A nanobody against ribosomal protein L30e

The target was 50S ribosomal protein L30e from Candidatus Woesearchaeota, possibly a single domain of it: MAKKKTIPFLQELKKLLETKKLVLGSERTIKLLKKNMLKKVILTINCDLKTLARIEKYAELSKVELQKTNYTNERLGTLCKKPFSISVIGVLE

The starting binder was a nanobody of 123 residues: QVQLQESGGGLVQPGGSLRLSCAASGDTDKILVVGWYRQAPGHQRELVAVKYSGGEGRYTESVKGRFTISRDNARKMVYLQMNSLKPEDTAVYYCNALAGERVGDVYTGKTYWGQGTQVTVSS

Predicted starting complex, target first:
């Protein structure tokens, strides 16, 4: 049976970093999520609980896919080549 | 598509125990992450416990050692065992699930919520 092909997360993230399709940070991501401009939201395992609740609310309303990772915000910041921790990433359409 | 229904809430004295149940139906084989949230009047909804498929439960600090999340795939149930209950645990408790696909340590999908069950802890 042919299955839908999925790209490993790190490979996908590296490709997205080479484009201008990533929105870093919770407030900017929530803003764009409310405007229906995102195709998905990427979350760290240790995302702040209040932020997580807001993301899940608007993602449900906008029917936007969530990608929950087992990475910490420190690790995700490093993977994005940023000197700060990142708990939330939006992916633009 | 997944539907979730909580039960088992009620009135209990401080120090008592309750076990919340969450019955899942629909595409339950696609459920990857389950969790319990709670909301007290005048407060934002907060995470209580979360469990990834095959993983240990993770808990907010205020409930560690008192609450246990578990999942029974055969019965399509998610549970929250709550021991040593305190008045501060009074809230509506919501079951939550992420259903979709897993690739390695990344869980991708859509979130589903139950309607909630009231837990009241009072003397």
């Amino acid at each position: 049976m042919a299955k839908k092909k999925t790209i490993p997360f790190l490979q996908e993230l590296k490709k997205l970093l080479e484009t201008k399709k990533l929105v870093l940070g919770s407030e900017r991501t929530i803003k764009l999520l409310k405007k229906n401009m995102l195709k998905k939201v990427i979350l760290t395992i240790n995302c702040d609980l209040k932020t997580l609740a807001r993301i899940e609310k608007y993602a449900e309303l906008s029917k936007v896919e969530l990608q929950k990772t087992n990475y910490t915000n420190e690790r995700l910041g490093t993977l994005c080549k940023k000197p700060f921790s990142i708990s939330v990433i939006g992916v633009l359409e | 598509q997944v539907q979730l229904q909580e039960s088992g809430g009620g009135l209990v004295q401080p120090g008592g125990s309750l076990r919340l149940s969450c019955a899942a139906s629909g595409d339950t084989d696609k459920i990857l992450v389950v969790g319990w949230y709670r909301q007290a009047p005048g407060h934002q909804r907060e995470l209580v416990a979360v469990k990834y498929s095959g993983g240990e439960g993770r808990y907010t600090e205020s409930v560690k050692g008192r609450f246990t999340i578990s999942r029974d795939n055969a019965r399509k149930m998610v549970y929250l065992q709550m021991n040593s209950l305190k008045p501060e645990d009074t809230a509506v408790y919501y079951c939550n699930a992420l259903a979709g696909e897993r690739v390695g340590d990344v869980y991708t999908g859509k979130t589903y919520w139950g309607q909630g069950t009231q837990v009241t802890v009072s003397s």

All structures and binding outcomes here were computed, not measured. Residues are numbered sequentially along each chain, without an antibody scheme.

The site comprised the target's strand from E65 to T69, loop residues T44 to D48, N70 and Y71, and a helical face running from L49 to E60, with F9 nearby. The binder's CDR3 lay along the strand, with D105, Y107 and G109 paired backbone to backbone with target N70, K68 and L66. From the framework, Y37 hydrogen-bonded to target E56 and L47 rested against target L49.

Trial 1 combined Y52W in CDR2 with V103E in CDR3. Y52 had only grazed target I45, K68 and T69, while V103 lay against target T6. Together the mutations boosted predicted binding, and this design became the current lead. W52 settled against I45 and K68 and hydrogen-bonded to the T69 backbone, and E103 met target P8. Elsewhere, binder N96 and Y107 gained hydrogen bonds to target E56 and N70. The larger indole may have filled space that tyrosine left open, but neither mutation can be credited alone.

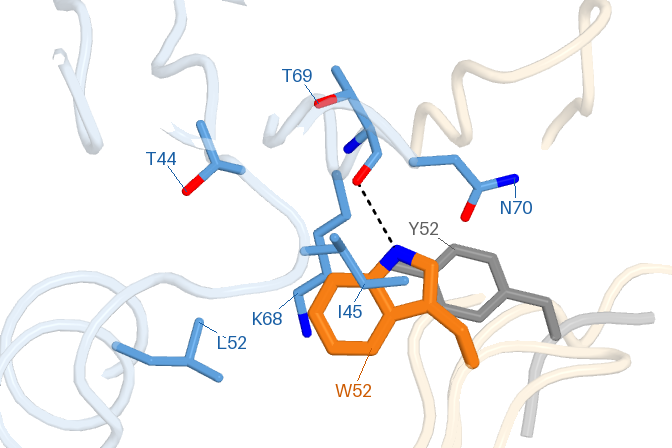
Y52W, with the old side chain in gray, the new one in orange, and target residues including I45, K68 and T69 in blue. In every panel, a dashed line is a polar contact in that particular model; the text follows the consensus of the predictions, so the two can differ.

Trial 2 made Y107K in CDR3. Besides its backbone pairing, the tyrosine lay along target K68 and hydrogen-bonded to target N70. Carrying the lysine, the binder was severely impaired in predicted binding. It could not be placed reliably, but losing the ring and bringing a positive charge near K68 are both plausible causes.

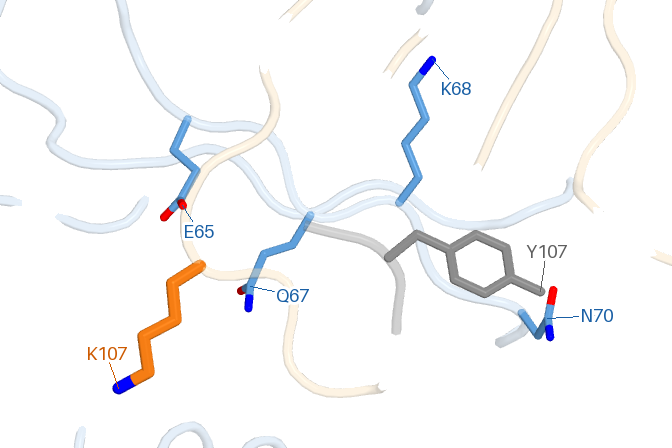
Y107K laid onto the earlier design's pose, with target E65, Q67, K68 and N70.

Trial 3 made W52R, replacing the indole that touched target I45, K68 and the T69 backbone. Modelled binding was essentially unaffected, and W52 stayed. Arginine reproduced those contacts and added a hydrogen bond to target N70, while binder Y107 lost its own to that residue. Long reach and a flat hydrogen-bond donor probably let it stand in for tryptophan.

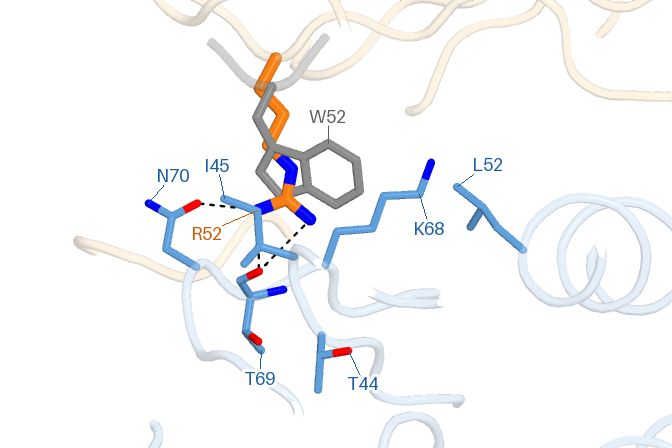
W52R beside target I45, K68, T69 and N70.

Trial 4 made R58F in CDR2, where arginine hydrogen-bonded to the backbone of target I45 and C47 and leaned on N46 and L49. The predicted effect was much weaker binding, and no dependable model of the complex emerged. A guanidinium group suits a loop's exposed carbonyls, and phenylalanine presumably suffered from having no donor to offer them.

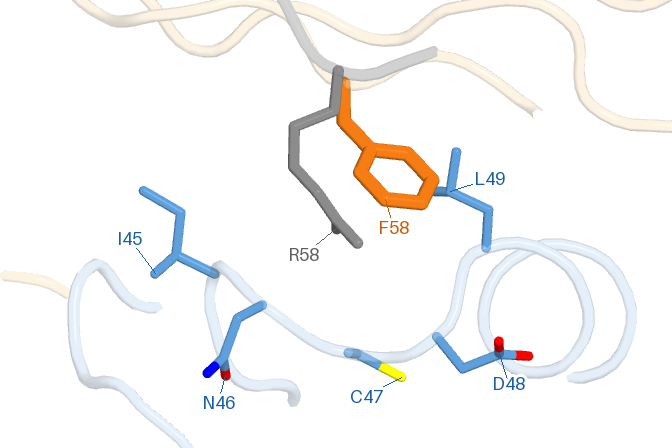
R58F laid onto the earlier design's pose, with target I45 through L49.

Trial 5 made D105T in CDR3. The aspartate sat against target N70, hydrogen-bonding to it in addition to the backbone pairing. The variant was predicted to stick less well than the current lead. Threonine kept the pairing and packing but not the extra bond, and binder W52 and Y107 lost their bonds to target T69 and N70. Branching next to the backbone may have nudged the loop out of position.

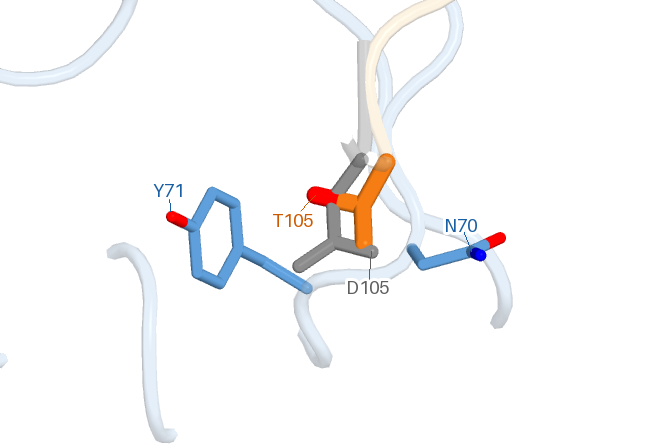
D105T beside target N70 and Y71.

Trial 6 made T108A in CDR3, trimming a threonine that touched target E65 and Q67 and hydrogen-bonded to the latter. The prediction was a setback. Alanine still reached Q67 but gave up that bond and the E65 contact, which probably accounted for the cost.

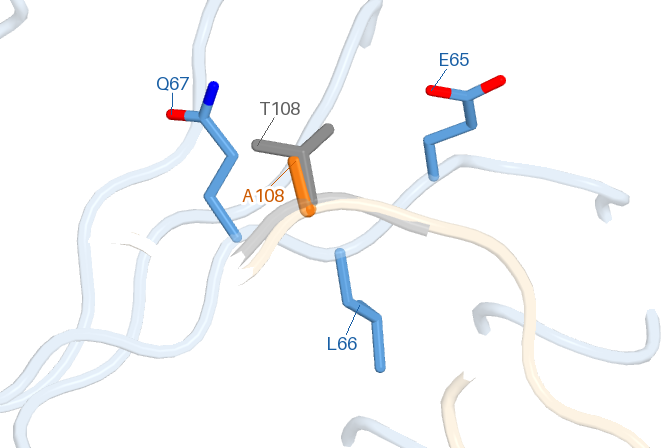
T108A opposite target E65, L66 and Q67.

Trial 7 made T108V, keeping the shape that fitted target E65 and Q67 while exchanging the hydroxyl for a methyl. Swapped into the current lead, it greatly impaired computed binding. Valine touched both residues without the hydrogen bond, and binder N96 lost its bond to target E56. It may have fared worse than alanine because it pushed a methyl into a polar spot that alanine merely left empty.

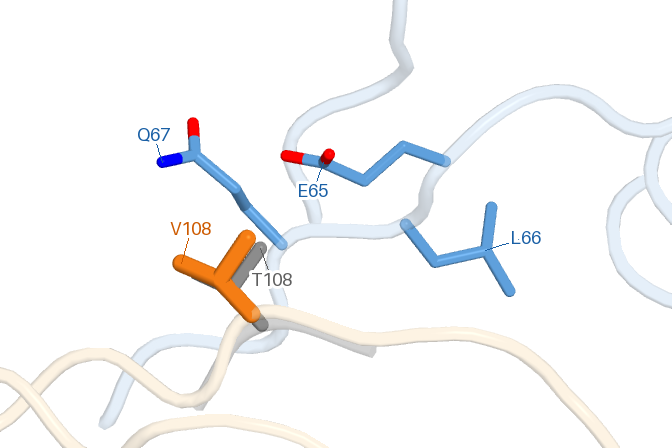
T108V opposite target E65, L66 and Q67.

Trial 8 made L98F near the start of CDR3, where leucine rested on target L66 and K68. With phenylalanine, the binder was improved in predicted binding and became the current lead. The ring had the same partners, while some contacts elsewhere lapsed, including the bond from binder W52 to target T69. The contacts alone did not explain the gain, though a flat ring may cover L66 and the aliphatic stem of K68 more fully.

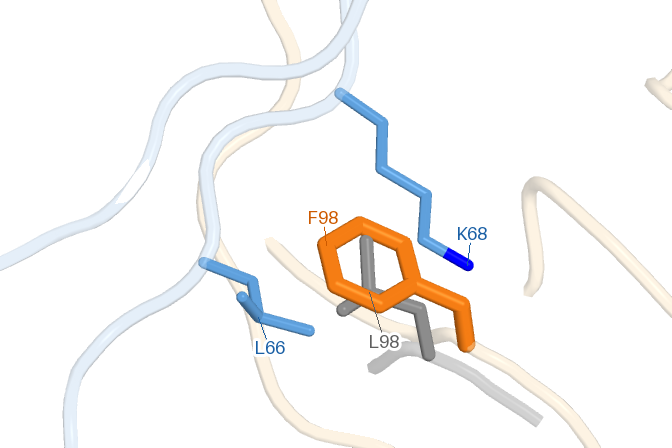
L98F beside target L66 and K68.

Trial 9 made Y107N, replacing the tyrosine that paired with the backbone of target K68 and both touched and hydrogen-bonded to N70. Predicted binding was far worse, with no trustworthy placement of the binder. Since a neutral amide did as poorly as lysine, the missing aromatic side chain seemed a better explanation than charge alone.

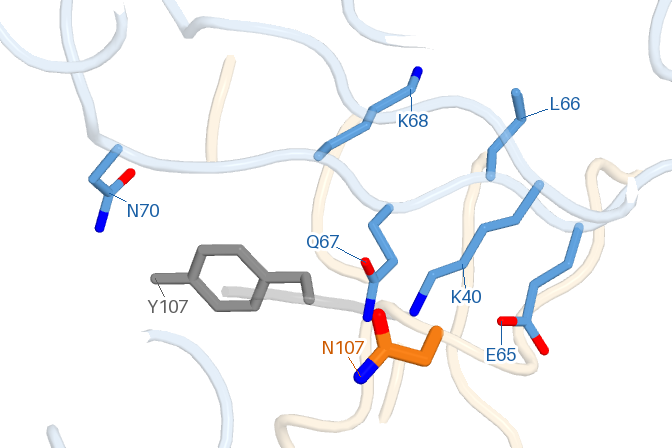
Y107N laid onto the earlier design's pose, with target residues including Q67, K68 and N70.

Trial 10 paired F98Q with E103Y in CDR3. F98 covered target L66 and K68, whereas E103 by then had no persistent partner. Binding was predicted to get much weaker. The complex was too uncertain to interpret, and this trial could not divide the cost between the mutations.

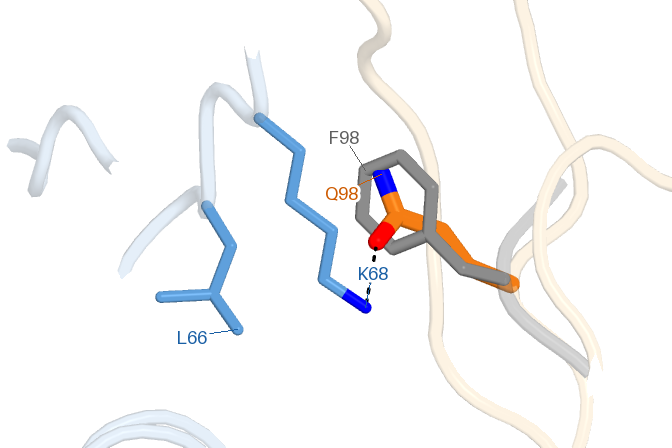
F98Q, from the double mutant, with target L66 and K68.

Trial 11 made W52L, shrinking a side chain that spanned target I45, L52 and K68. This binder was expected to hold far less well than the current lead. Leucine left that patch and merely brushed target N70, and binder V106 came away from target T69. Taken with tyrosine's loose fit and arginine's adequacy, this suggested that the position needs reach, probably with a donor for T69.

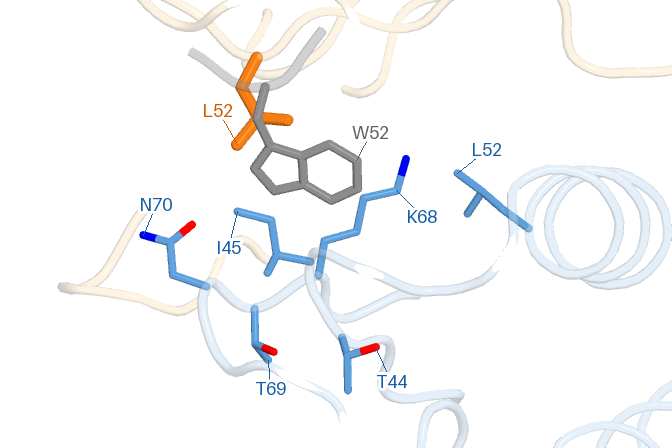
W52L among target I45, L52, K68 and N70.

Trial 12 made F98Q alone, removing the ring from target L66 and K68. It was a large predicted setback, so this mutation sufficed for a loss like that in trial 10. Glutamine still touched K68 and hydrogen-bonded to the L66 backbone, but binder G109 lost its pairing with L66, and binder T108 its bond to target Q67. The amide may have competed with the strand pairing while supplying less nonpolar surface.

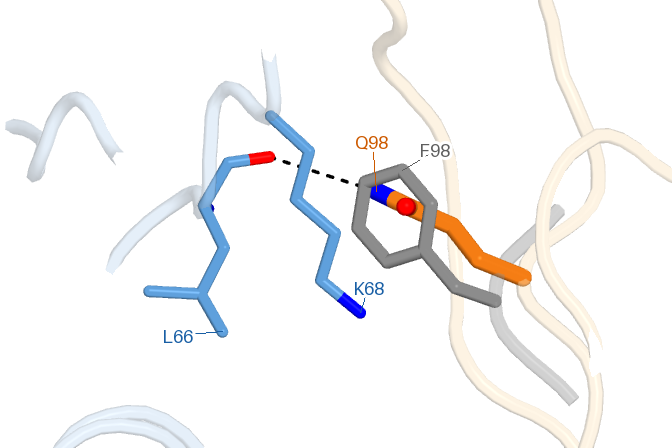
F98Q beside target L66 and K68.

Trial 13 made R58F again, now alongside F98, with the arginine still bonded to the backbone of target I45 and C47. The change sharply reduced modelled binding and left no credible docked arrangement. The ring at position 98 apparently could not compensate for the missing donors.

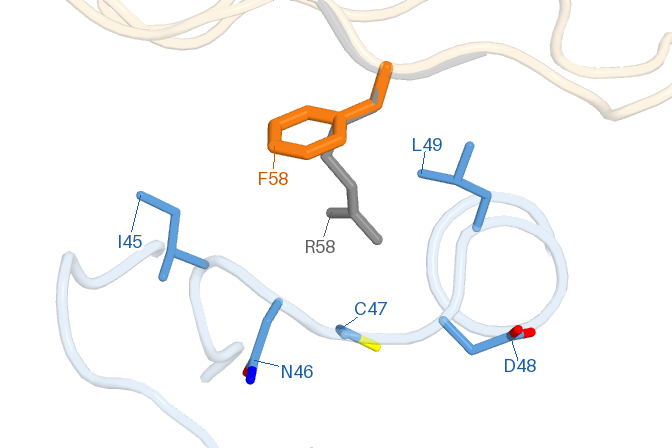
R58F superimposed on the earlier design's pose, near target I45, N46, C47 and L49.

Trial 14 made F98W, enlarging the ring on target L66 and K68. Relative to the current lead, the binder was heavily impaired in computed binding. Tryptophan retained only K68, and the backbone pairings of binder D105 with target N70 and binder G109 with target L66 both disappeared. The indole was probably too bulky, prying CDR3 away from the strand.

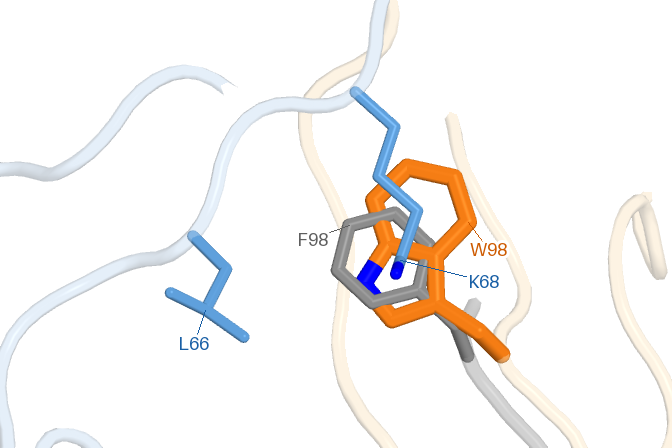
F98W beside target L66 and K68.

Trial 15 made D105F, where the aspartate paired with the backbone of target N70 and lay against N70 and Y71. Predicted binding was better, and this became the current lead. Phenylalanine preserved those contacts, while binder V33 met target K68, binder L47 reached target L52, and binder W52 recovered its bond to target T69. An aromatic ring may suit the surface by Y71, and like aspartate but unlike threonine, phenylalanine is unbranched at the beta carbon.

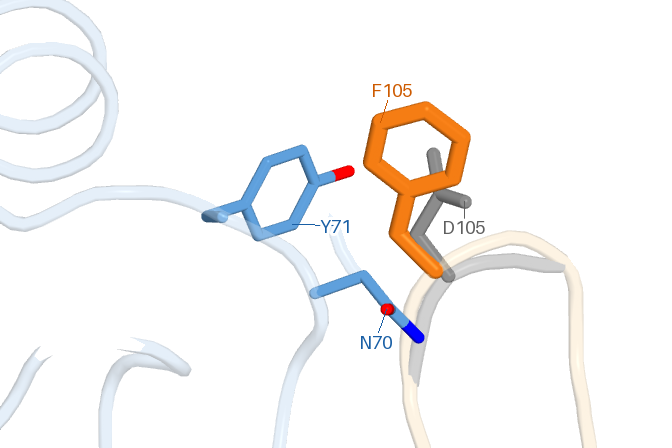
D105F beside target N70 and Y71.

Trial 16 made V33T in CDR1, putting a hydroxyl where valine touched target K68. The expected effect was weaker binding. Threonine hydrogen-bonded to K68, but binder L47 and W52 both parted from target L52, and W52 lost its bond to target T69. The new polar contact seemingly did not repay the disturbed packing.

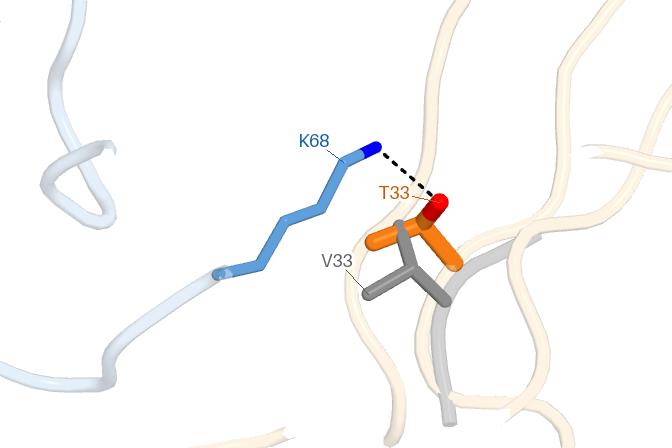
V33T beside target K68.

Trial 17 made N96V at the base of CDR3, where the asparagine now only skimmed target E56. The binder bearing valine was predicted to stick better than the current lead and replaced it. V96 had no lasting target contact, but binder V50 now met target L49, and binder R58 added a hydrogen bond to the backbone of target N46. The benefit was presumably indirect, perhaps because valine favors strand geometry and steadied the binding face.

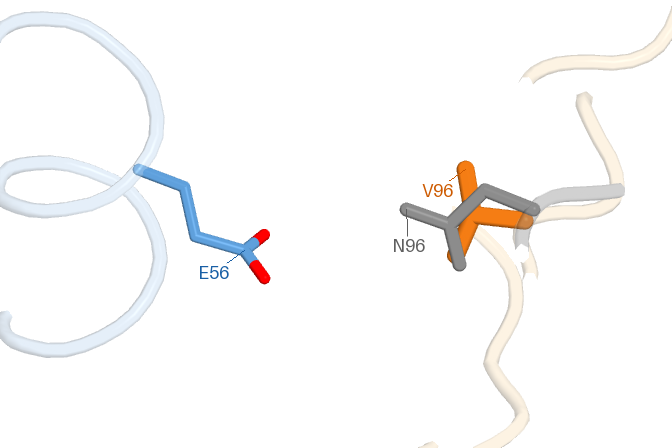
N96V near target E56.

Trial 18 made R58F in this background, where arginine bonded to the backbone of target I45, N46 and C47 and touched L49. The prediction was again a severe setback, with no reliable structure. The same result across different backgrounds pointed to a real dependence on those hydrogen bonds within the model.

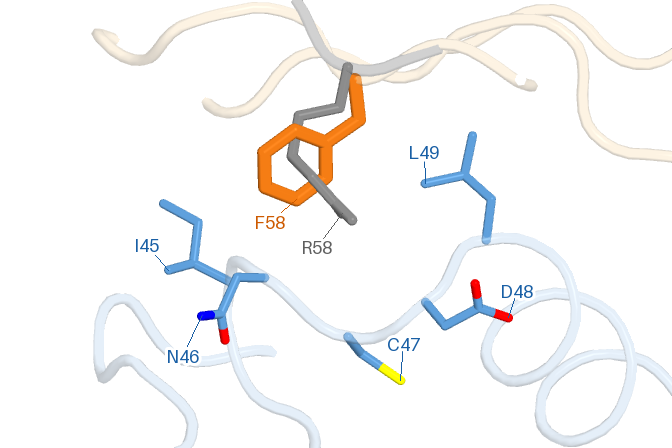
R58F overlaid on the earlier design's pose, with target I45 through L49.

The best design overall came from trial 17 and carried Y52W, N96V, L98F, V103E and D105F. Its interface was modelled with confidence, and its predicted binding was far better than the starting nanobody's. Its sequence was: QVQLQESGGGLVQPGGSLRLSCAASGDTDKILVVGWYRQAPGHQRELVAVKWSGGEGRYTESVKGRFTISRDNARKMVYLQMNSLKPEDTAVYYCVAFAGEREGFVYTGKTYWGQGTQVTVSS

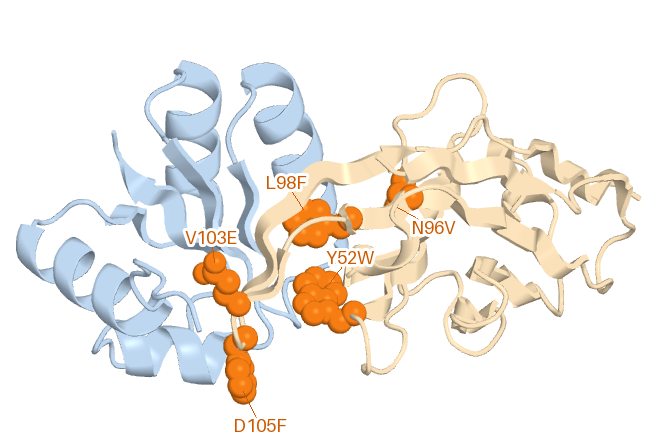
The final complex, with the target in pale blue, the binder in pale orange, and side chains that differ from the start as orange spheres.

The predictions favored a binder whose CDR3 paired with the target backbone at K68 and N70, with V106 against target F9, Q67 and T69. Along that loop they preferred phenylalanine at 105, tyrosine at 107, and threonine at 108 with its hydroxyl available to target Q67. Around target K68 they favored well-sized packing: valine at binder position 33, phenylalanine at 98, and a long donor such as tryptophan or arginine at 52. Binder R58 held the backbone of the target's I45 to C47 loop, framework Y37 and L47 met the helix though neither was varied, and valine at 96 seemed to help indirectly.

They disfavored phenylalanine in place of R58, loss of the ring at 107 or the hydroxyl at 108, leucine at 52, threonine at 105, and a polar or oversized residue at 98. New hydrogen bonds from positions 33 and 98 did not improve predicted binding when they came with the loss of neighboring packing or backbone pairing.